Side chains at the interface of a ferredoxin minibinder

A leucine on a helix of the target sits at the heart of this binding site, in a nonpolar patch bordered by glutamates and arginines. The target is a ferredoxin from Burkholderiales, and the binder is a helical miniprotein of 91 residues. Every structure and every effect on binding described here is predicted by computation, and none is measured.

Target sequence: MSKQDVLGNKVWTVTIQPQGWTCEAQDELSLLEAALLEGIRIPNSCRNGTCRTCMCQMRAGEIRYQIDWPGLSLEEKQEGWILPCVAQACSDVVLDVPAAVKV

Starting binder sequence: SRFRRAGRRFLRVLRREAARERDPEVRRLYEESAAALARALREGTVRTMKENYAKLRKLYKAVMKQGKRRVLRKLVDFGMVLADEIERLEQ

Predicted complex (target, then binder):
């Protein structure tokens, strides 16, 4: 179930496994940015959806991309791979990011 | 360096927003972030940068609650630069 901020924007919970860390995601922030606001650094380089350094498995939830052509094949998308640097949550999500670290 | 250039620009943003802010508690968060950033720019250590980051996180939450998306974007953009610099110095 989503929460809302003061202005009625939906707020989703993002869970980072295996660490068990959580952060809040809002519509305009990418998953990478939302994690950073809670001190969680997901591996990244380009931050524009091309280099795939941030690529990780989404175990649960739904997203939409901020760009038209994320650097993922159809097969990769079907297997649950996402690019957090250009993805926005559309539900609570669970990400498998064993390389994520605290800042 | 990128951190120093971005930091000087962002310090001006923080001070401008503090001057505009009518909520005294949020104004205090801007001022604390500005002070922490000034210390990080002056000293250039991981410790001062992590203190800056901690203040920035508190400010993020307040700005998110206000719904000030343009300001939030600037905070996030600087947060990325700050996190990158911390990582660089710890390696």
């Amino acid at each position: 179930m989503s929460k809302q901020d003061v202005l009625g924007n939906k707020v989703w919970t993002v869970t980072i496994q295996p660490q068990g860390w959580t952060c809040e995601a809002q519509d305009e922030l990418s998953l990478l940015e939302a994690a950073l606001l809670e001190g969680i650094r997901i591996p990244n380089s380009c931050r524009n959806g091309t280099c795939r350094t941030c690529m990780c498995q989404m175990r649960a939830g739904e997203i939409r991309y901020q760009i038209d052509w994320p650097g993922l094949s159809l097969e990769e998308k079907q297997e649950g791979w996402i690019l957090p640097c250009v993805a926005q949550a559309c539900s609570d999500v669970v990400l498998d990011v064993p390389a994520a670290v605290k800042v | 360096s990128r951190f120093r250039r971005a930091g000087r620009r962002f310090l001006r943003v923080l001070r401008r927003e503090a001057a505009r802010e009518r909520d005294p508690e949020v104004r205090r968060l801007y001022e604390e972030s500005a002070a922490a950033l000034a210390r990080a720019l002056r000293e250039g250590t991981v410790r001062t940068m992590k203190e800056n980051y901690a203040k920035l996180r508190k400010l993020y939450k307040a700005v998110m609650k206000q719904g000030k998306r343009r300001v939030l974007r600037k905070l996030v953009d600087f947060g990325m630069v700050l996190a990158d610099e911390i990582e660089r110095l710890e390696q």

The binder's helices 3 and 4 face the target's Leu36 and its neighbors. Each mutation is made in the current lead, the best binder so far, which at first is the starting design.

Claim: the M64R mutant and the starting design are predicted to bind about equally. True or false?

Result: True, so the mutation is not kept. Met64, on binder helix 3, rests against the target's Gln26. Arginine keeps that contact, hydrogen bonds to Gln26 and forms a salt bridge with the target's Glu24. Water competes for exposed polar groups, which may be why these additions bring no clear gain.

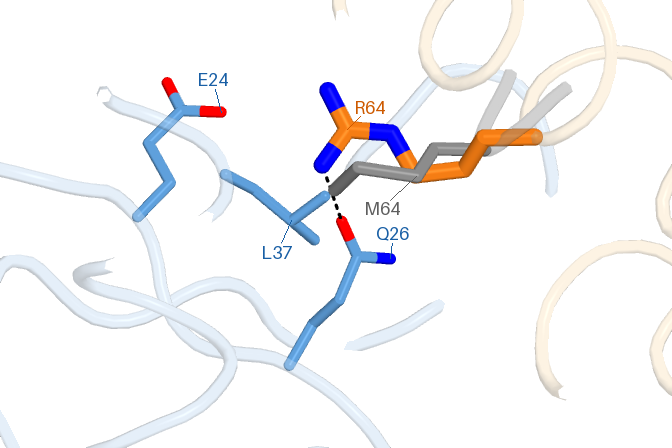
M64R is shown with the old side chain in gray, the new one in orange, and the target's Glu24, Gln26 and Leu37 in blue. In every panel, a dashed line is a polar contact in that particular model; some don't hold up in repeat predictions, and the text doesn't count them.

Is the L72M mutant expected to bind the target worse?

Result: No, about equally, and the current lead stands. Leu72, on binder helix 4, only grazes the target's Gln26, and methionine finds no lasting partner. There seems to be little to lose in this exchange of nonpolar side chains.

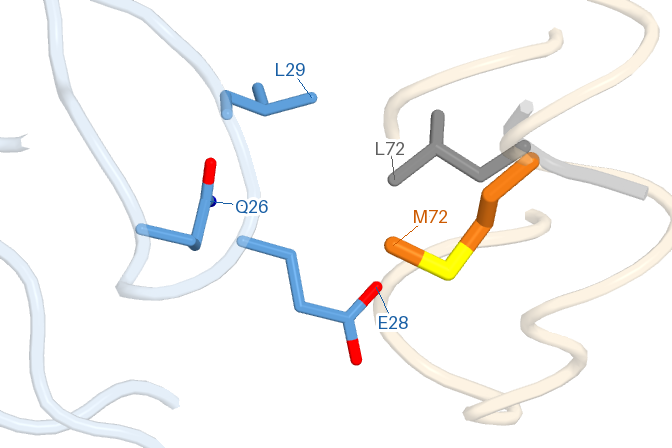
L72M is shown with the target's Gln26, Glu28 and Leu29.

Does A83S reduce the binder's predicted hold on the target?

Result: No, the modelled hold becomes firmer, and this mutant becomes the current lead. Ala83, on binder helix 4, just brushes the target's Leu36. Serine adds a hydroxyl that hydrogen bonds to the target's Arg41. The gain plausibly comes from engaging that arginine with very little added bulk.

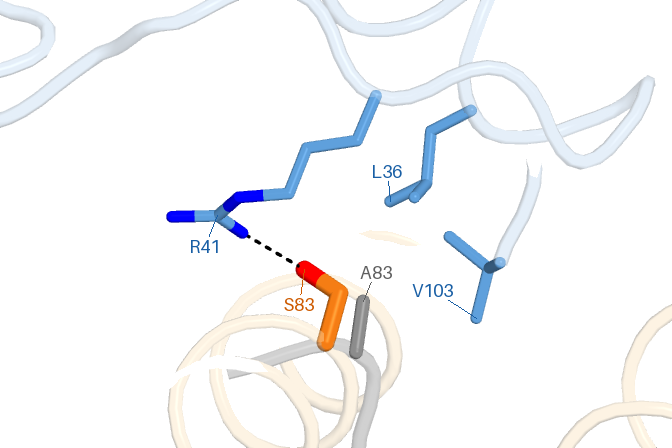
A83S is shown with the target's Leu36, Arg41 and Val103.

Claim: the D84P mutant and the current lead have about the same computed affinity. True or false?

Result: False; the mutant is predicted to bind far worse and is dropped. Asp84, on binder helix 4, forms salt bridges with the target's Arg41 and Arg47. Uncharged proline scarcely reaches them, and the binder's Ser83 also loses its hydrogen bond to Arg41. Lacking a backbone amide hydrogen, proline may disturb the helix as well.

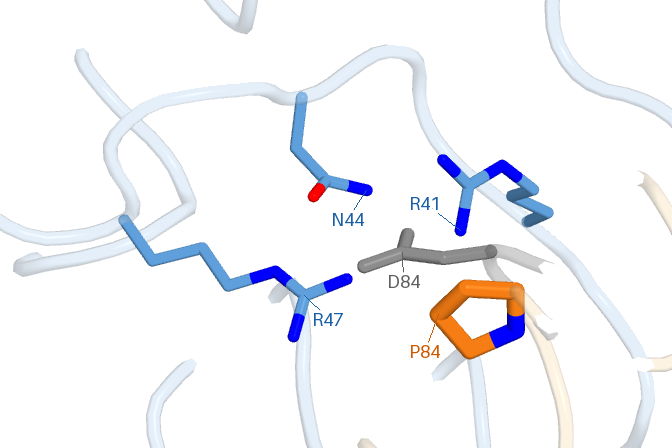
D84P is shown with the target's Arg41, Asn44 and Arg47.

Is the D84Y mutant predicted to bind worse?

Result: Yes, far worse, so the binder keeps Asp84. Tyrosine trades the salt bridges for glancing contact with the target's Arg41 and Asn44. Because tyrosine fits a helix much more readily than proline, the missing negative charge is a likely cause of both losses.

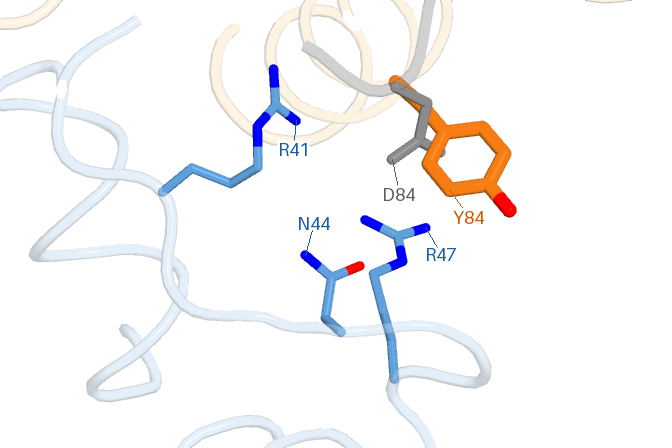
D84Y is shown with the target's Arg41, Asn44 and Arg47.

Does R2V loosen the binder's modelled grip?

Result: No, the predicted grip is essentially unaffected, and the mutation is set aside. Arg2, on binder helix 1, places a positive charge near the target's Arg47. Valine removes that charge and makes no persistent contact, which suggests that any repulsion costs little.

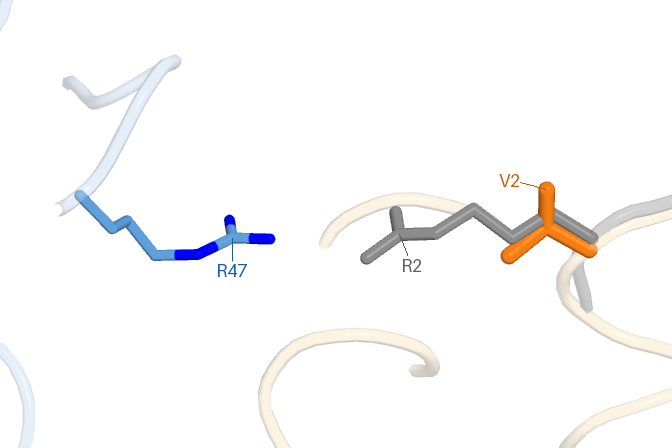
R2V is shown with the target's Arg47.

Claim: the M80D mutant is expected to bind about as well as the current lead. True or false?

Result: False; its computed binding is far worse, and it is discarded. Met80, on binder helix 4, lies against the target's Leu32, Glu33, Leu36 and Arg47. Aspartate gains a salt bridge with Arg47 but gives up the rest. An ion pair apparently cannot replace nonpolar coverage of the leucines, and a carboxylate near Glu33 may add to the cost.

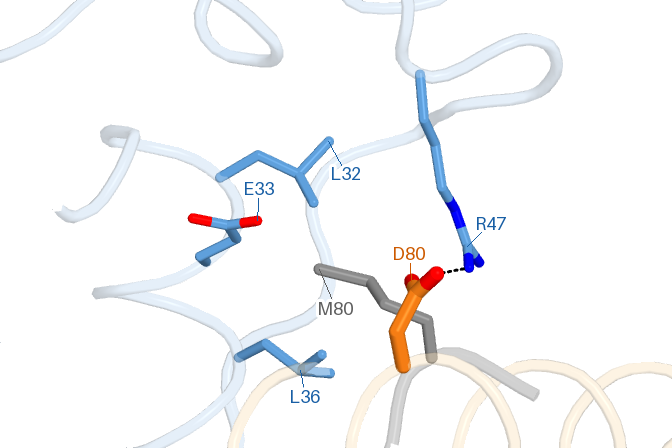
M80D is shown with the target's Leu32, Glu33, Leu36 and Arg47.

Is the R2E mutant going to bind worse in the prediction?

Result: No, about equally, so the binder retains Arg2. Reversing the charge could in principle attract the target's Arg47, but glutamate settles into no stable contact. As with valine, the position appears too peripheral to matter much.

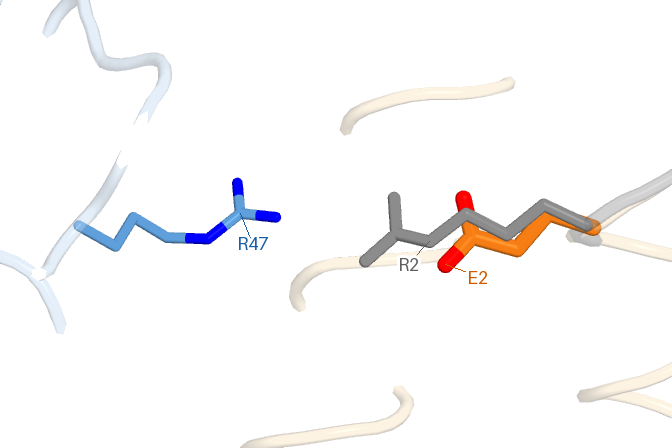
R2E is shown with the target's Arg47.

Does Y60R reduce how well the binder is predicted to hold the target?

Result: Yes, the computed hold is reduced, and the current lead stays. Tyr60, on binder helix 3, leans on the target's Leu37, and so does arginine. The contacts do not explain the loss, although a long, charged side chain may be a poor neighbor for leucine.

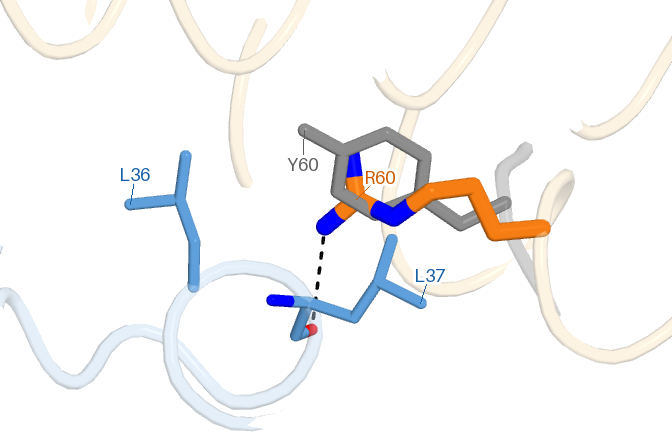
Y60R is shown with the target's Leu36 and Leu37.

Claim: the R9A mutant and the current lead bind about equally in the model. True or false?

Result: True, and the mutation is not carried forward. Neither Arg9, on binder helix 1, nor the alanine replacing it has a regular partner on the target, so shortening the side chain takes nothing visible from the interface.

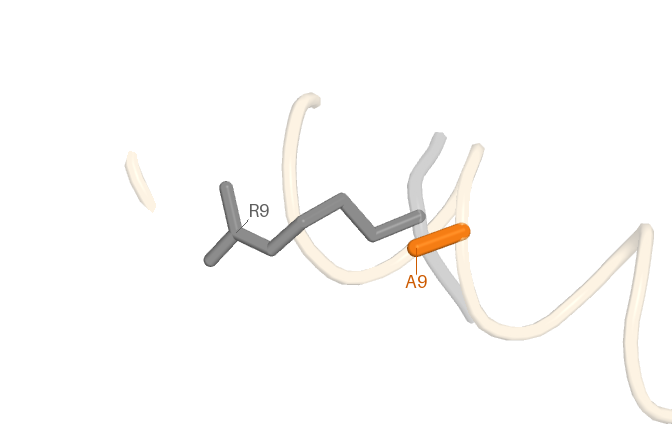
R9A is shown with no target residue near enough to draw.

Is the R73H mutant expected to bind more weakly?

Result: Yes, far more weakly, and it is rejected. Arg73, on binder helix 4, forms a salt bridge with the target's Glu33. Histidine, shorter and mostly neutral, hydrogen bonds to the target's Glu28 instead. Arginine's reach and charge are probably what suit it to this acidic edge of the site.

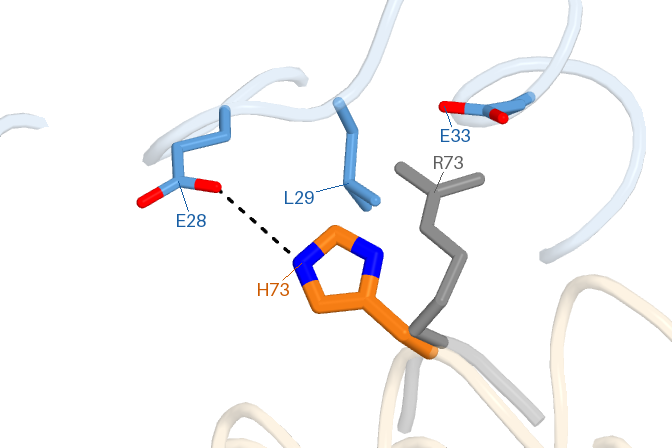
R73H is shown with the target's Glu28, Leu29 and Glu33.

Does K61M weaken the binder's computed hold?

Result: Yes, the predicted hold is weaker, so lysine stays. Lys61, on binder helix 3, makes only faint contact with the target's Glu38 in the current lead, though they form a salt bridge in the starting design. Methionine merely skims the target's Leu37. Losing a positive charge near Glu38 may matter even when the pairing is loose.

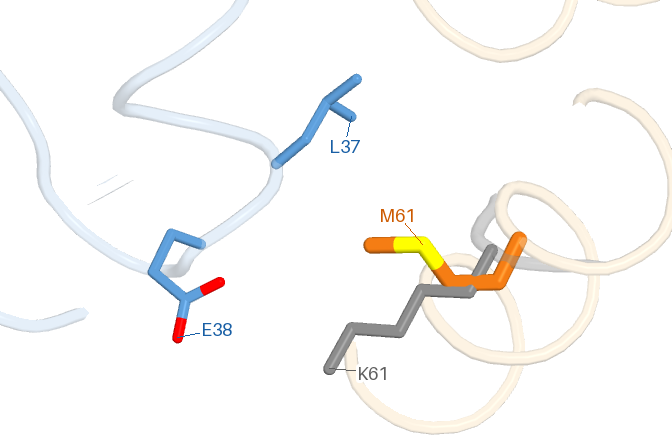
K61M is shown with the target's Leu37 and Glu38.

Claim: M64R, now made alongside Ser83, leaves predicted binding about the same. True or false?

Result: True, and the binder again keeps Met64. Arginine preserves methionine's contact with the target's Gln26 and adds a hydrogen bond to it, this time without a salt bridge to the target's Glu24. In both backgrounds, extra polar contact here seems to be worth little.

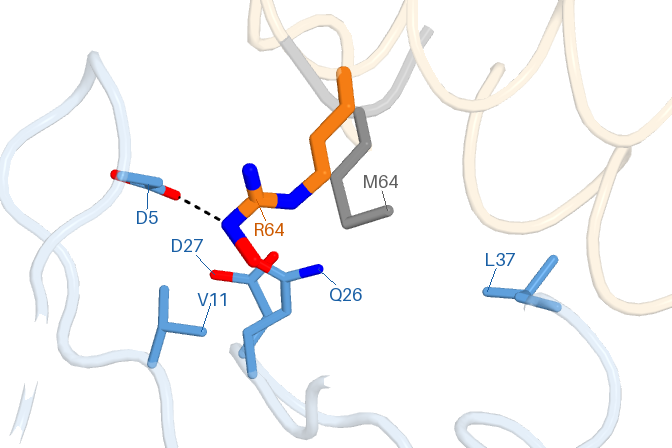
M64R is shown with the target's Asp5, Val11, Gln26, Asp27 and Leu37.

Is the Y60S mutant predicted to bind the target worse?

Result: No, better, and it becomes the current lead, carrying A83S with it. Serine has only slight contact with the target's Leu37, where tyrosine rested, and the binder's Arg57 now lies against that leucine. Arg57 does the same in some mutants that gain nothing, so this is at most a partial explanation. A small side chain may let the helix settle more comfortably than either tyrosine or arginine does.

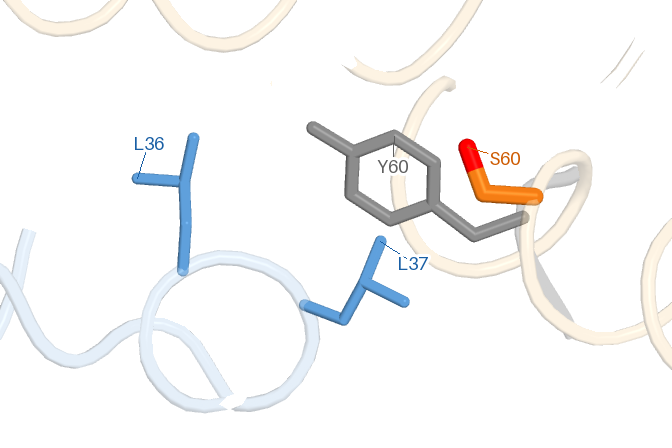
Y60S is shown with the target's Leu36 and Leu37.

Does S83R lessen the binder's expected hold on the target?

Result: No, the modelled hold is about the same, and serine stays. Arginine exchanges the hydrogen bond to the target's Arg41 for contact with its Leu36 and Val103. Elsewhere, the binder's Arg57 and Asp84 lose their salt bridges to the target's Glu38 and Arg41, respectively. New nonpolar contact may roughly offset the polar losses.

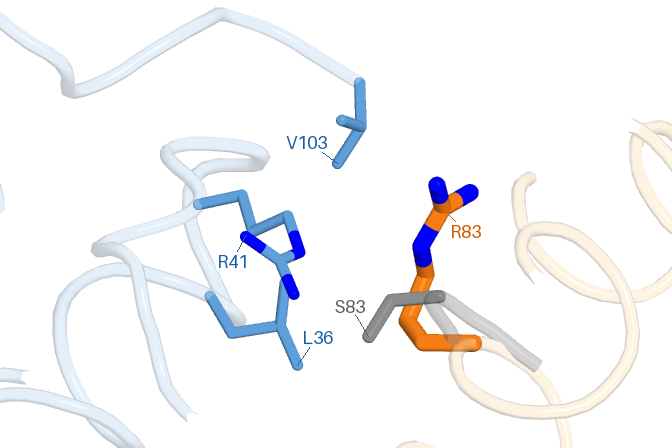
S83R is shown with the target's Leu36, Arg41 and Val103.

Claim: the M80F mutant matches the current lead in predicted affinity. True or false?

Result: False; the mutant is predicted to bind better and becomes the current lead. Phenylalanine meets the same target residues as methionine: Leu32, Glu33, Leu36 and Arg47. Its broad, rigid ring may cover them more snugly. The binder's Asp77 also no longer sits close to the like-charged Glu33, which could help.

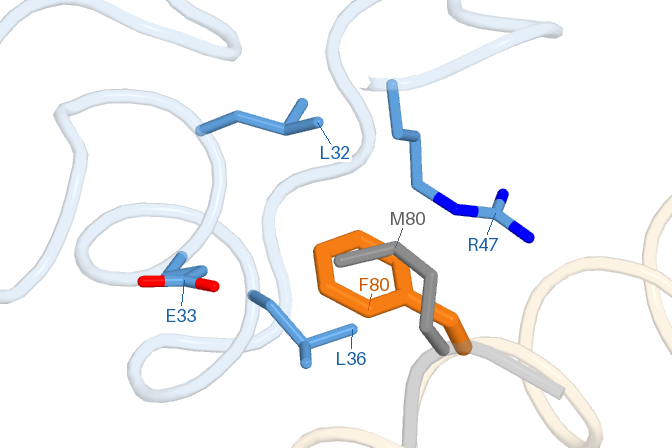
M80F is shown with the target's Leu32, Glu33, Leu36 and Arg47.

Is the D84I mutant expected to bind less well?

Result: Yes, less well, and the current lead is unchanged. Isoleucine forfeits aspartate's salt bridges with the target's Arg41 and Arg47, leaving only a light touch on Arg47. The predicted loss is smaller than with proline or tyrosine, though in a different background, and again points to the value of a negative charge here.

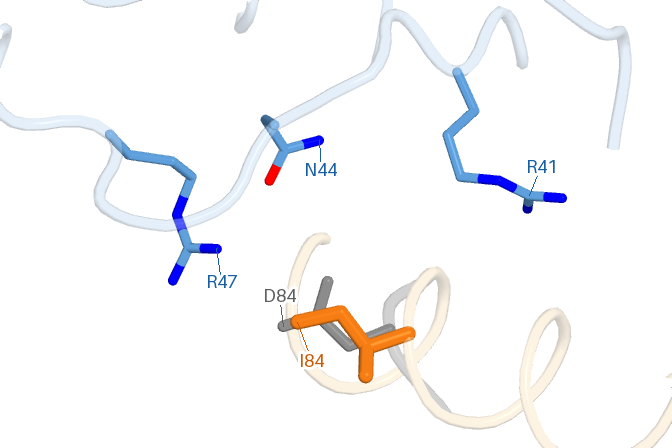
D84I is shown with the target's Arg41, Asn44 and Arg47.

The best design overall carries Y60S, M80F and A83S, and is predicted to bind far better than the starting design, with a confidently modelled interface.

Final binder sequence: SRFRRAGRRFLRVLRREAARERDPEVRRLYEESAAALARALREGTVRTMKENYAKLRKLSKAVMKQGKRRVLRKLVDFGFVLSDEIERLEQ

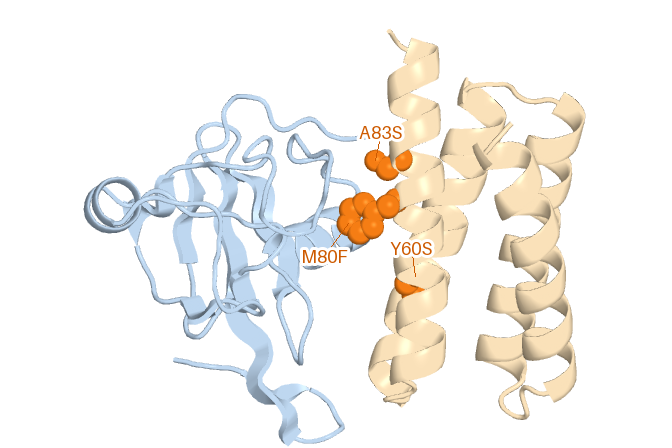
The final complex is shown with the target in pale blue, the binder in pale orange, and the side chains that differ from the start as orange spheres.

The predictions favor a nonpolar center flanked by complementary charges. On binder helix 4, this means a large hydrophobic residue at position 80 over the target's Leu32 and Leu36, with phenylalanine ahead of methionine. It also means arginine at 73 for the target's Glu33, and aspartate at 84 for its Arg41 and Arg47. At 83, serine is favored over alanine, and arginine does about as well as serine.

On binder helix 3, the predictions favor a small serine at 60 and a lysine at 61, which pairs with the target's Glu38 in the final model. The binder's Tyr53 and Arg57 hydrogen bond to the target backbone from Leu36 to Glu38, and its Glu87 pairs with the target's Arg41, although no mutant tests these positions. The mutations tried at binder positions 2, 9, 64 and 72 make little computed difference. The changes to avoid, by these predictions, are aspartate at 80, arginine at 60, and removal of the charge at 61, 73 or 84.